Q: The target is a DUF4224 domain-containing protein from the Brucella/Ochrobactrum group.

Its sequence is: MNSAPQPALIDPRELTPTERKLLREVATYKFYRRRNGWAIPGQGSKVSLRSVDNLSRKHLISDRSECLRLTGVGQMVLAVMQERERAKTERKAAQ

The starting nanobody, numbered sequentially along its chain, is: QVQLVESGGGLVQAGGSLRLSCAASGSSISDYILGWYRQAPGKQRDFLAVILTSGNTFYADSVKGRFTISRDNAKNTAYLQMNSLKVEDTAVYYCAAVRVGRTILAYWGQGTQVTVSS

A: Every structure and outcome here reflects how a predictive model sees the interface, and none is a laboratory measurement.

Q: What does the replacement T53N do in the binder's CDR2?

A: It is expected to hurt, so the starting design remains the running best. T53 lies against the target's E83 and hydrogen-bonds to both E83 and R86 on a target helix. Asparagine still touches E83 but makes neither bond. Although both side chains are polar, threonine's hydroxyl seems better placed for this site.

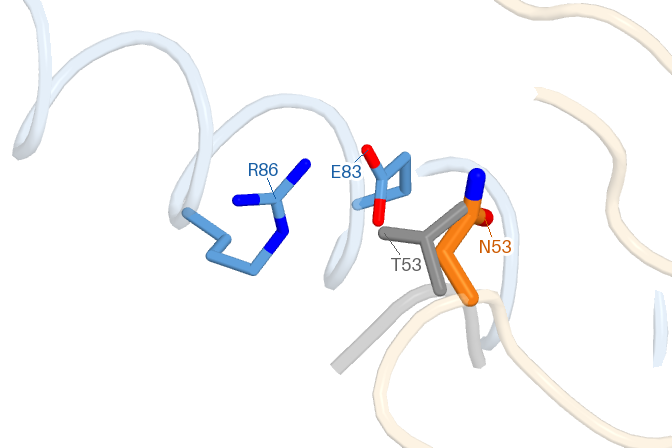
T53N beside target residues E83 and R86, with the old side chain gray, the new one orange and the target's residues blue. These views use one predicted model apiece and draw its polar contacts as dashes; some don't hold up in repeat predictions, and the text doesn't count them.

Q: What about N56D in CDR2 together with I104L in CDR3?

A: The pair is expected to help, and both are carried forward. Neither asparagine nor aspartate at 56 has a stable contact at this stage. L104 keeps isoleucine's contacts with the target's D11 and V80 but loses L9, while the binder's S54 now meets the target's R86. These shifts don't clearly explain the gain, and neither replacement can take the credit alone.

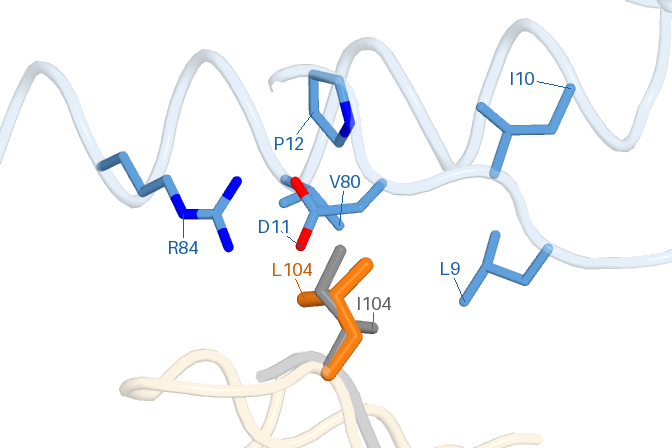
I104L among target residues L9, D11, V80 and R84.

Q: How does S54M fare on that background?

A: This replacement is expected to help, and it joins the running best. Serine touches only the target's R86, whereas methionine also reaches E90, a turn further along the helix. Its long, flexible side chain can plausibly lie along the carbon stems of these charged residues.

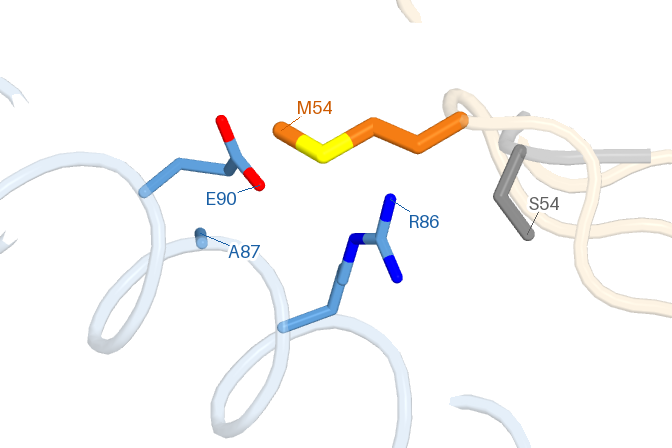
S54M with target residues R86, A87 and E90.

Q: And if T53I and D56P are made together?

A: That variant is expected to hurt badly and is dropped. I53 keeps a backbone hydrogen bond to the target's E83 but has no hydroxyl for the side-chain bond. In the running best, D56 now forms a salt bridge with the target's R86, which proline gives up. The binder's M54 also loses the target's E90. Either lost polar interaction could matter, as could proline's constraint on the loop.

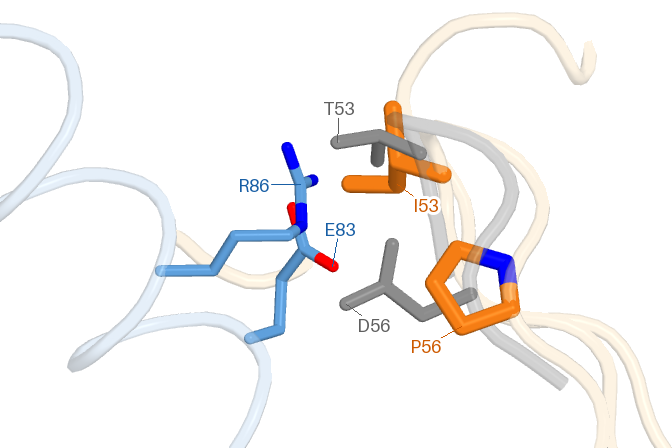
T53I and D56P near target residues E83 and R86.

Q: What happens with V50L, earlier in CDR2?

A: It is expected to hurt a great deal, so valine stays. V50 rests on the target's A79, while leucine meets Q75 and M76 instead. Further along, the binder's L52 loses the target's Q82, and M54 loses the target's E90. The longer side chain probably doesn't fit opposite A79 and disturbs how CDR2 lies along the helix.

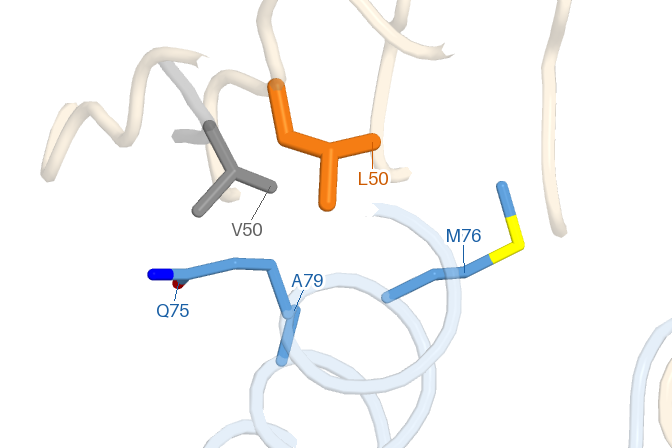
V50L facing target residues Q75, M76 and A79.

Q: What is the prediction for F58L?

A: Leucine is expected to hurt here, and F58 is retained. Both side chains contact the target's Q82, but a flat aromatic ring may cover the glutamine better than a smaller, branched group. Elsewhere, the binder's V50 gains the target's M76, and M54 slips off the target's E90.

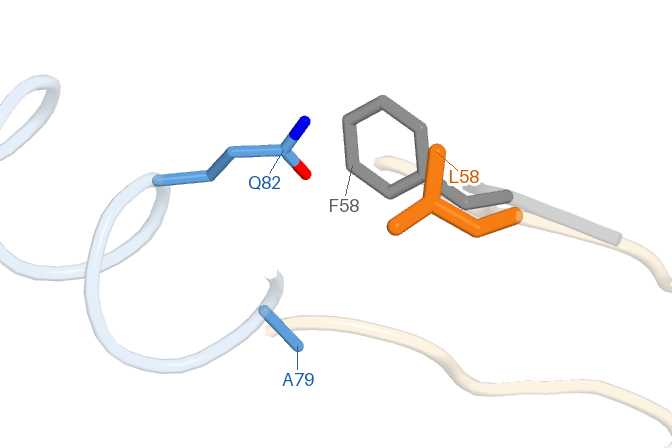
F58L next to target residues A79 and Q82.

Q: Over in CDR3, what does A106L do?

A: It is expected to help, and the variant becomes the running best. Alanine only grazes the target's L9. Leucine reaches both L9, in a loop, and M76, on the helix, so it likely fills a hydrophobic space between them. Its neighbours engage too: L104 gains a backbone-to-backbone hydrogen bond with the target's L9, and L105 meets the target's A8. The framework's W108 loses its contact with the target's Q6.

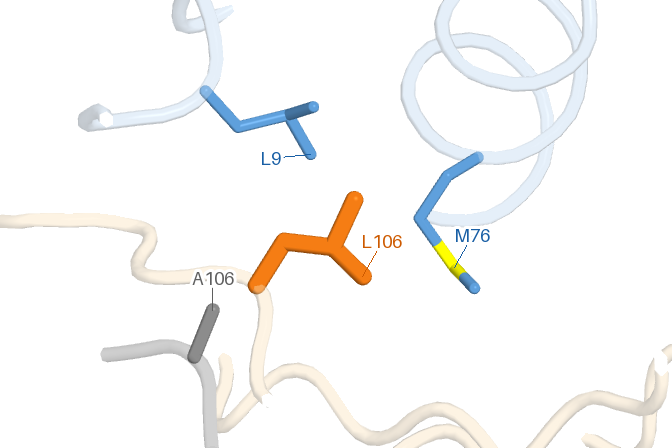
A106L with target residues L9 and M76.

Q: How about T53V combined with L104F?

A: Together they are expected to hurt severely, and neither is kept. Valine has nearly threonine's shape but lacks the hydroxyl, so the side-chain hydrogen bond to the target's E83 disappears while the backbone one survives. F104 retains leucine's backbone bond to the target's L9 and its current contacts with L9, D11 and V80. This variant alone cannot divide the blame.

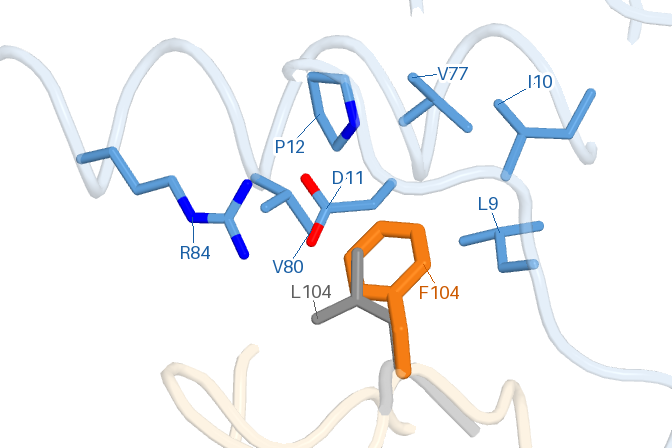
L104F among target residues L9, D11, V77, V80 and R84.

Q: What follows from D56T?

A: The replacement is expected to hurt, so aspartate remains. D56 lies against the target's R86 and forms a salt bridge with it, whereas uncharged threonine hardly reaches the arginine. The binder's L52 and M54 also lose the target's E83 and E90, respectively. This suggests that a negative charge opposite R86 helps hold the loop in place.

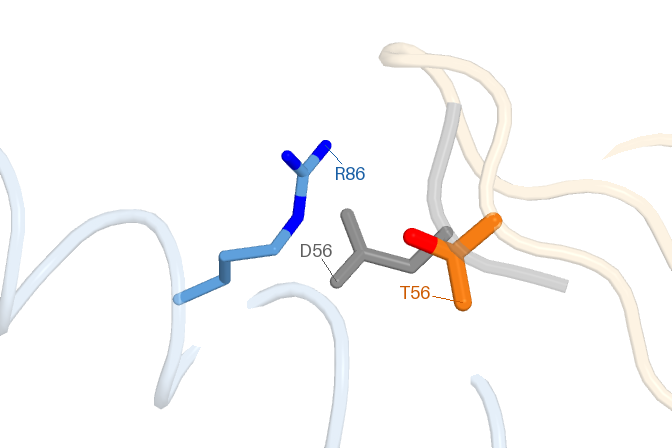
D56T opposite target residue R86.

Q: What if T53G removes that position's side chain?

A: That is expected to hurt, and the running best is unchanged. Glycine keeps the backbone hydrogen bond to the target's E83 but loses threonine's side-chain bond and packing. A new backbone bond from the binder's M54 to E83 apparently doesn't compensate. As with asparagine, the result points to the value of a well-placed hydroxyl.

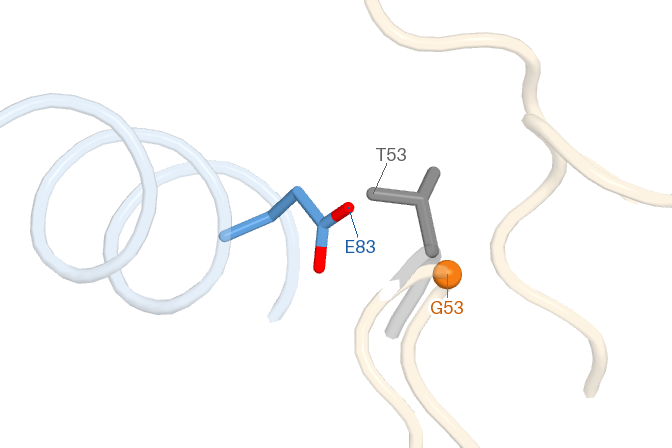
T53G beside target residue E83.

Q: How does the variant with L52A and L104I turn out?

A: It is expected to hurt greatly and is set aside. L52 spans the target's A79, Q82 and E83, none of which alanine holds. Isoleucine at 104 keeps the target's D11 and V80 and adds R84, but loses L9 and the backbone bond to it. The whole binder shifts, and its D56 no longer pairs with the target's R86. Removing a central hydrophobic contact is a plausible cause, though the effect of L52A isn't isolated.

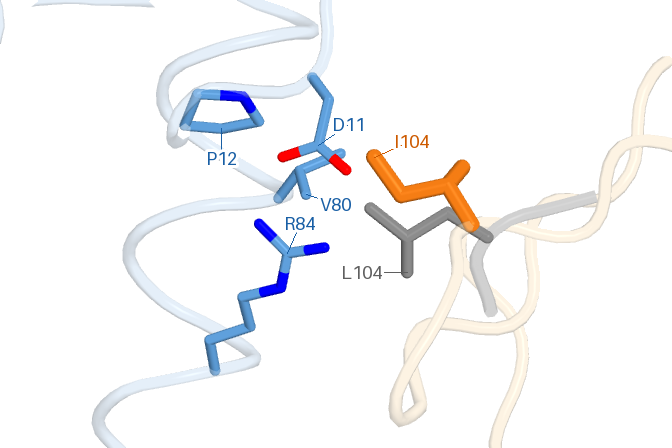
L104I near target residues D11, P12, V80 and R84, with the old binder laid onto the new pose.

Q: And R102N, in CDR3?

A: It is expected to make little difference, so R102 stays. Arginine only brushes the target's D11, and asparagine has no lasting contact. Despite the opposite charges, this arginine seems to contribute little to the interface.

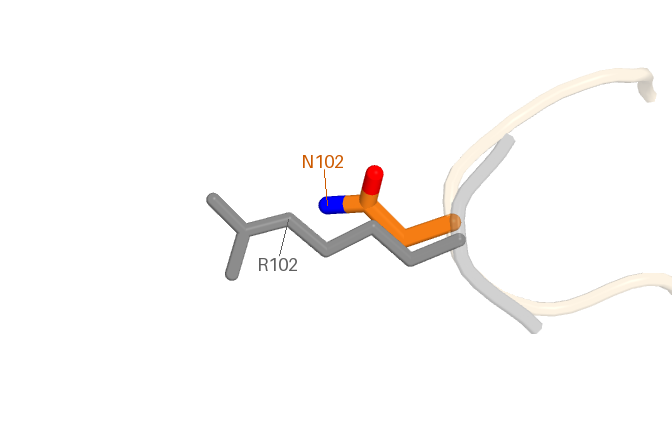
R102N, with no target residue close enough to be drawn.

Q: What does M54W do?

A: The expected effect is about neutral, and methionine is kept. Tryptophan preserves the contacts with the target's R86 and E90, adds A87 and hydrogen-bonds to E83. The position appears to have room for a large side chain, but the added contacts bring no clear advantage, perhaps because methionine already covers the useful surface.

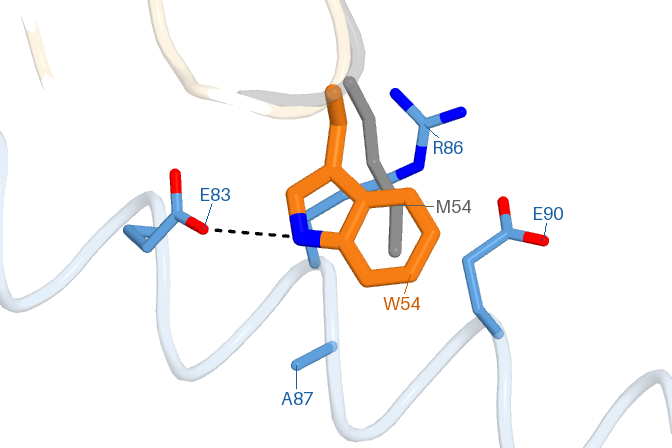
M54W along target residues E83, R86, A87 and E90.

Q: What about L104F by itself?

A: Even alone it is expected to hurt badly, so leucine stays. Phenylalanine keeps the backbone bond to the target's L9, still touches L9, D11 and V80, and adds R84. The binder's L52 loses the target's E83. These contacts don't explain so large a drop, though the rigid ring may fit poorly between the target's loop and helix. L104F could therefore account for the earlier result with T53V, leaving valine's own effect unknown.

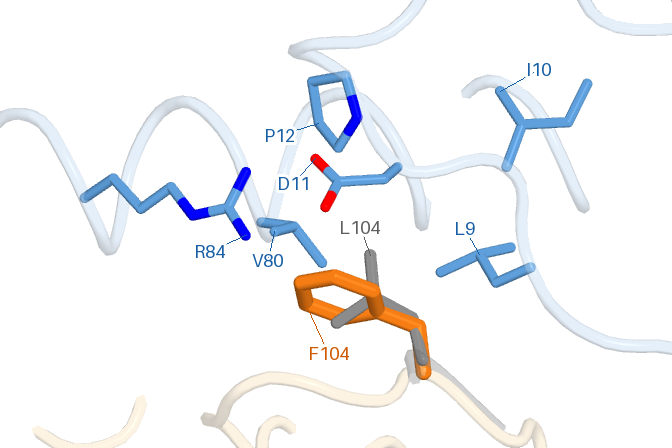
L104F surrounded by target residues L9, D11, P12, V80 and R84.

Q: How do V50Q and L106M fare as a pair?

A: They are expected to hurt, and both are discarded. Glutamine touches the target's A79 as valine does, but puts a polar amide near a nonpolar surface. Methionine at 106 keeps the target's M76 and lets go of L9, so it no longer links helix and loop. Either change, or both, could be responsible.

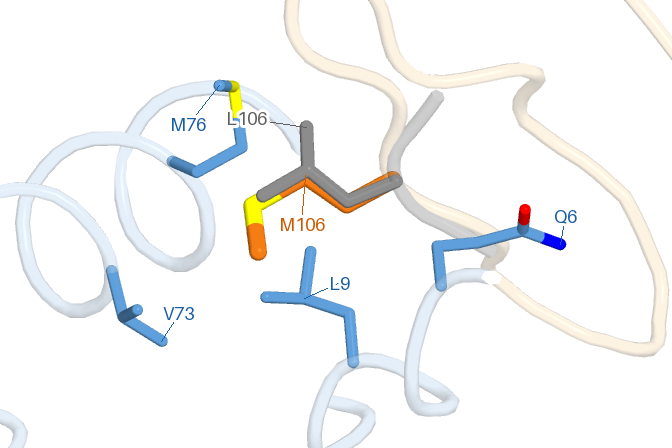
L106M with target residues Q6, L9, V73 and M76.

Q: What comes of V98Y, near the base of CDR3?

A: Tyrosine is expected to hurt a great deal, and V98 remains. Both residues touch the target's L9 and M76, but with tyrosine the binder sits differently. Its I33 loses the target's A79, and its L52 loses the target's Q82 and E83. The bulky ring probably acts as a wedge, keeping its own contacts at the expense of others.

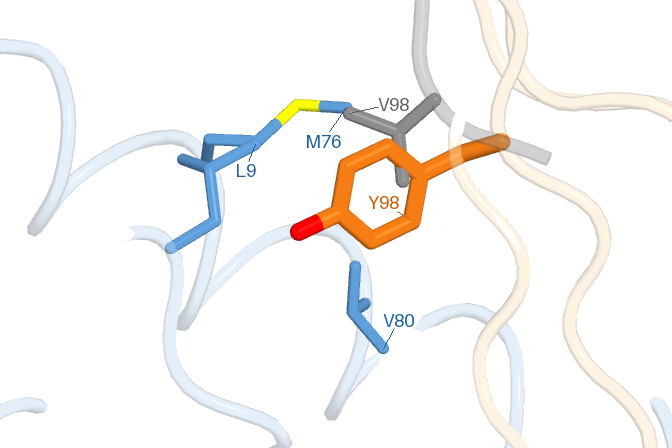
V98Y facing target residues L9, M76 and V80.

Q: Back in CDR2, what about M54G?

A: This variant is expected to hurt and isn't adopted. Methionine lies along the target's R86 and E90, while glycine scarcely meets R86. The binder also loses the salt bridge from D56 and the backbone bond from L104. Taken with the serine and tryptophan results, this suggests that 54 needs enough reach to cover the helix. Glycine may also loosen the loop.

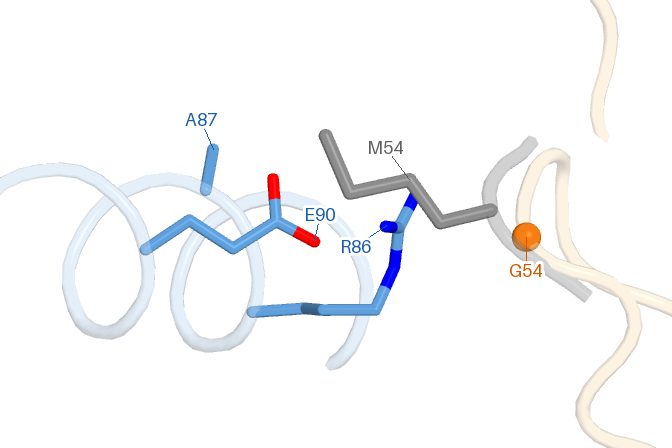
M54G near target residues R86, A87 and E90.

Q: And I33V, in CDR1?

A: No appreciable change is expected, so isoleucine stays. I33 touches the target's A79, V80 and E83, while the shorter valine keeps only E83. The binder's W108 regains the target's Q6. Isoleucine's extra reach seems largely dispensable here.

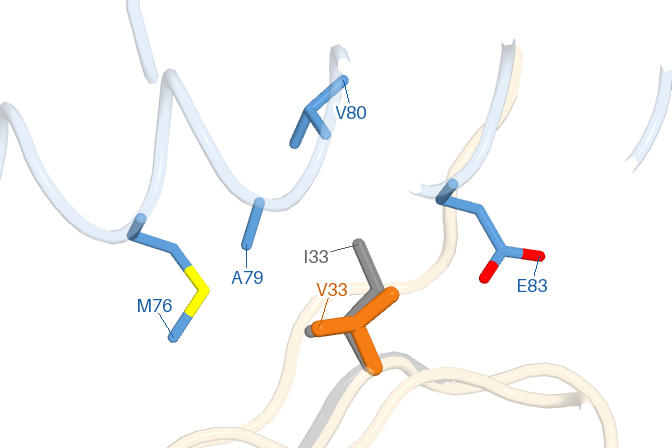
I33V beside target residues M76, A79, V80 and E83.

Q: Which design is the best overall?

A: It is the one carrying S54M, N56D, I104L and A106L. It is predicted to be far better than the start, and its interface is modelled with confidence.

Its sequence is: QVQLVESGGGLVQAGGSLRLSCAASGSSISDYILGWYRQAPGKQRDFLAVILTMGDTFYADSVKGRFTISRDNAKNTAYLQMNSLKVEDTAVYYCAAVRVGRTLLLYWGQGTQVTVSS

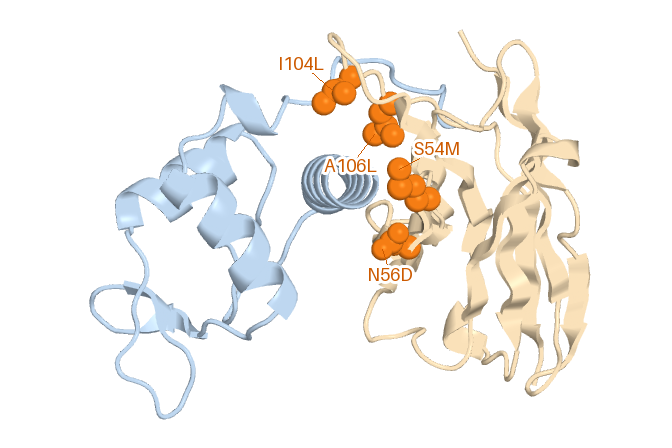
The whole final complex, with the target pale blue, the binder pale orange and the side chains that differ from the start as orange spheres.

Q: What does this target want from a binder?

A: Along the charged stretch of the target's helix, the predictions favor threonine at binder position 53 to hydrogen-bond with E83, aspartate at 56 to pair with R86, and a large side chain at 54, methionine or tryptophan, to cover R86 and E90. Nearby, they favor a compact valine at 50 against the target's A79 and phenylalanine at 58 against its Q82. The binder's L52 also looks important, though the evidence comes from a paired replacement.

Around the target's hydrophobic L9, M76 and V80, they favor aliphatic side chains in CDR3: valine at 98, leucine at 106 to span L9 and M76, and leucine at 104 with its backbone bonded to L9. The framework's Y37 and F47 meet the start of the target's helix, but no variant tests them. Binder positions 33 and 102 tolerate the replacements tried.

The predictions argue against aromatic rings at binder positions 98 and 104, leucine at 50 or 58, a tiny residue at 54, and losing the hydroxyl at 53 or the charge at 56. They favor added size where a small residue leaves target surface within reach, as at 54 and 106, and disfavor it where the fit already appears close.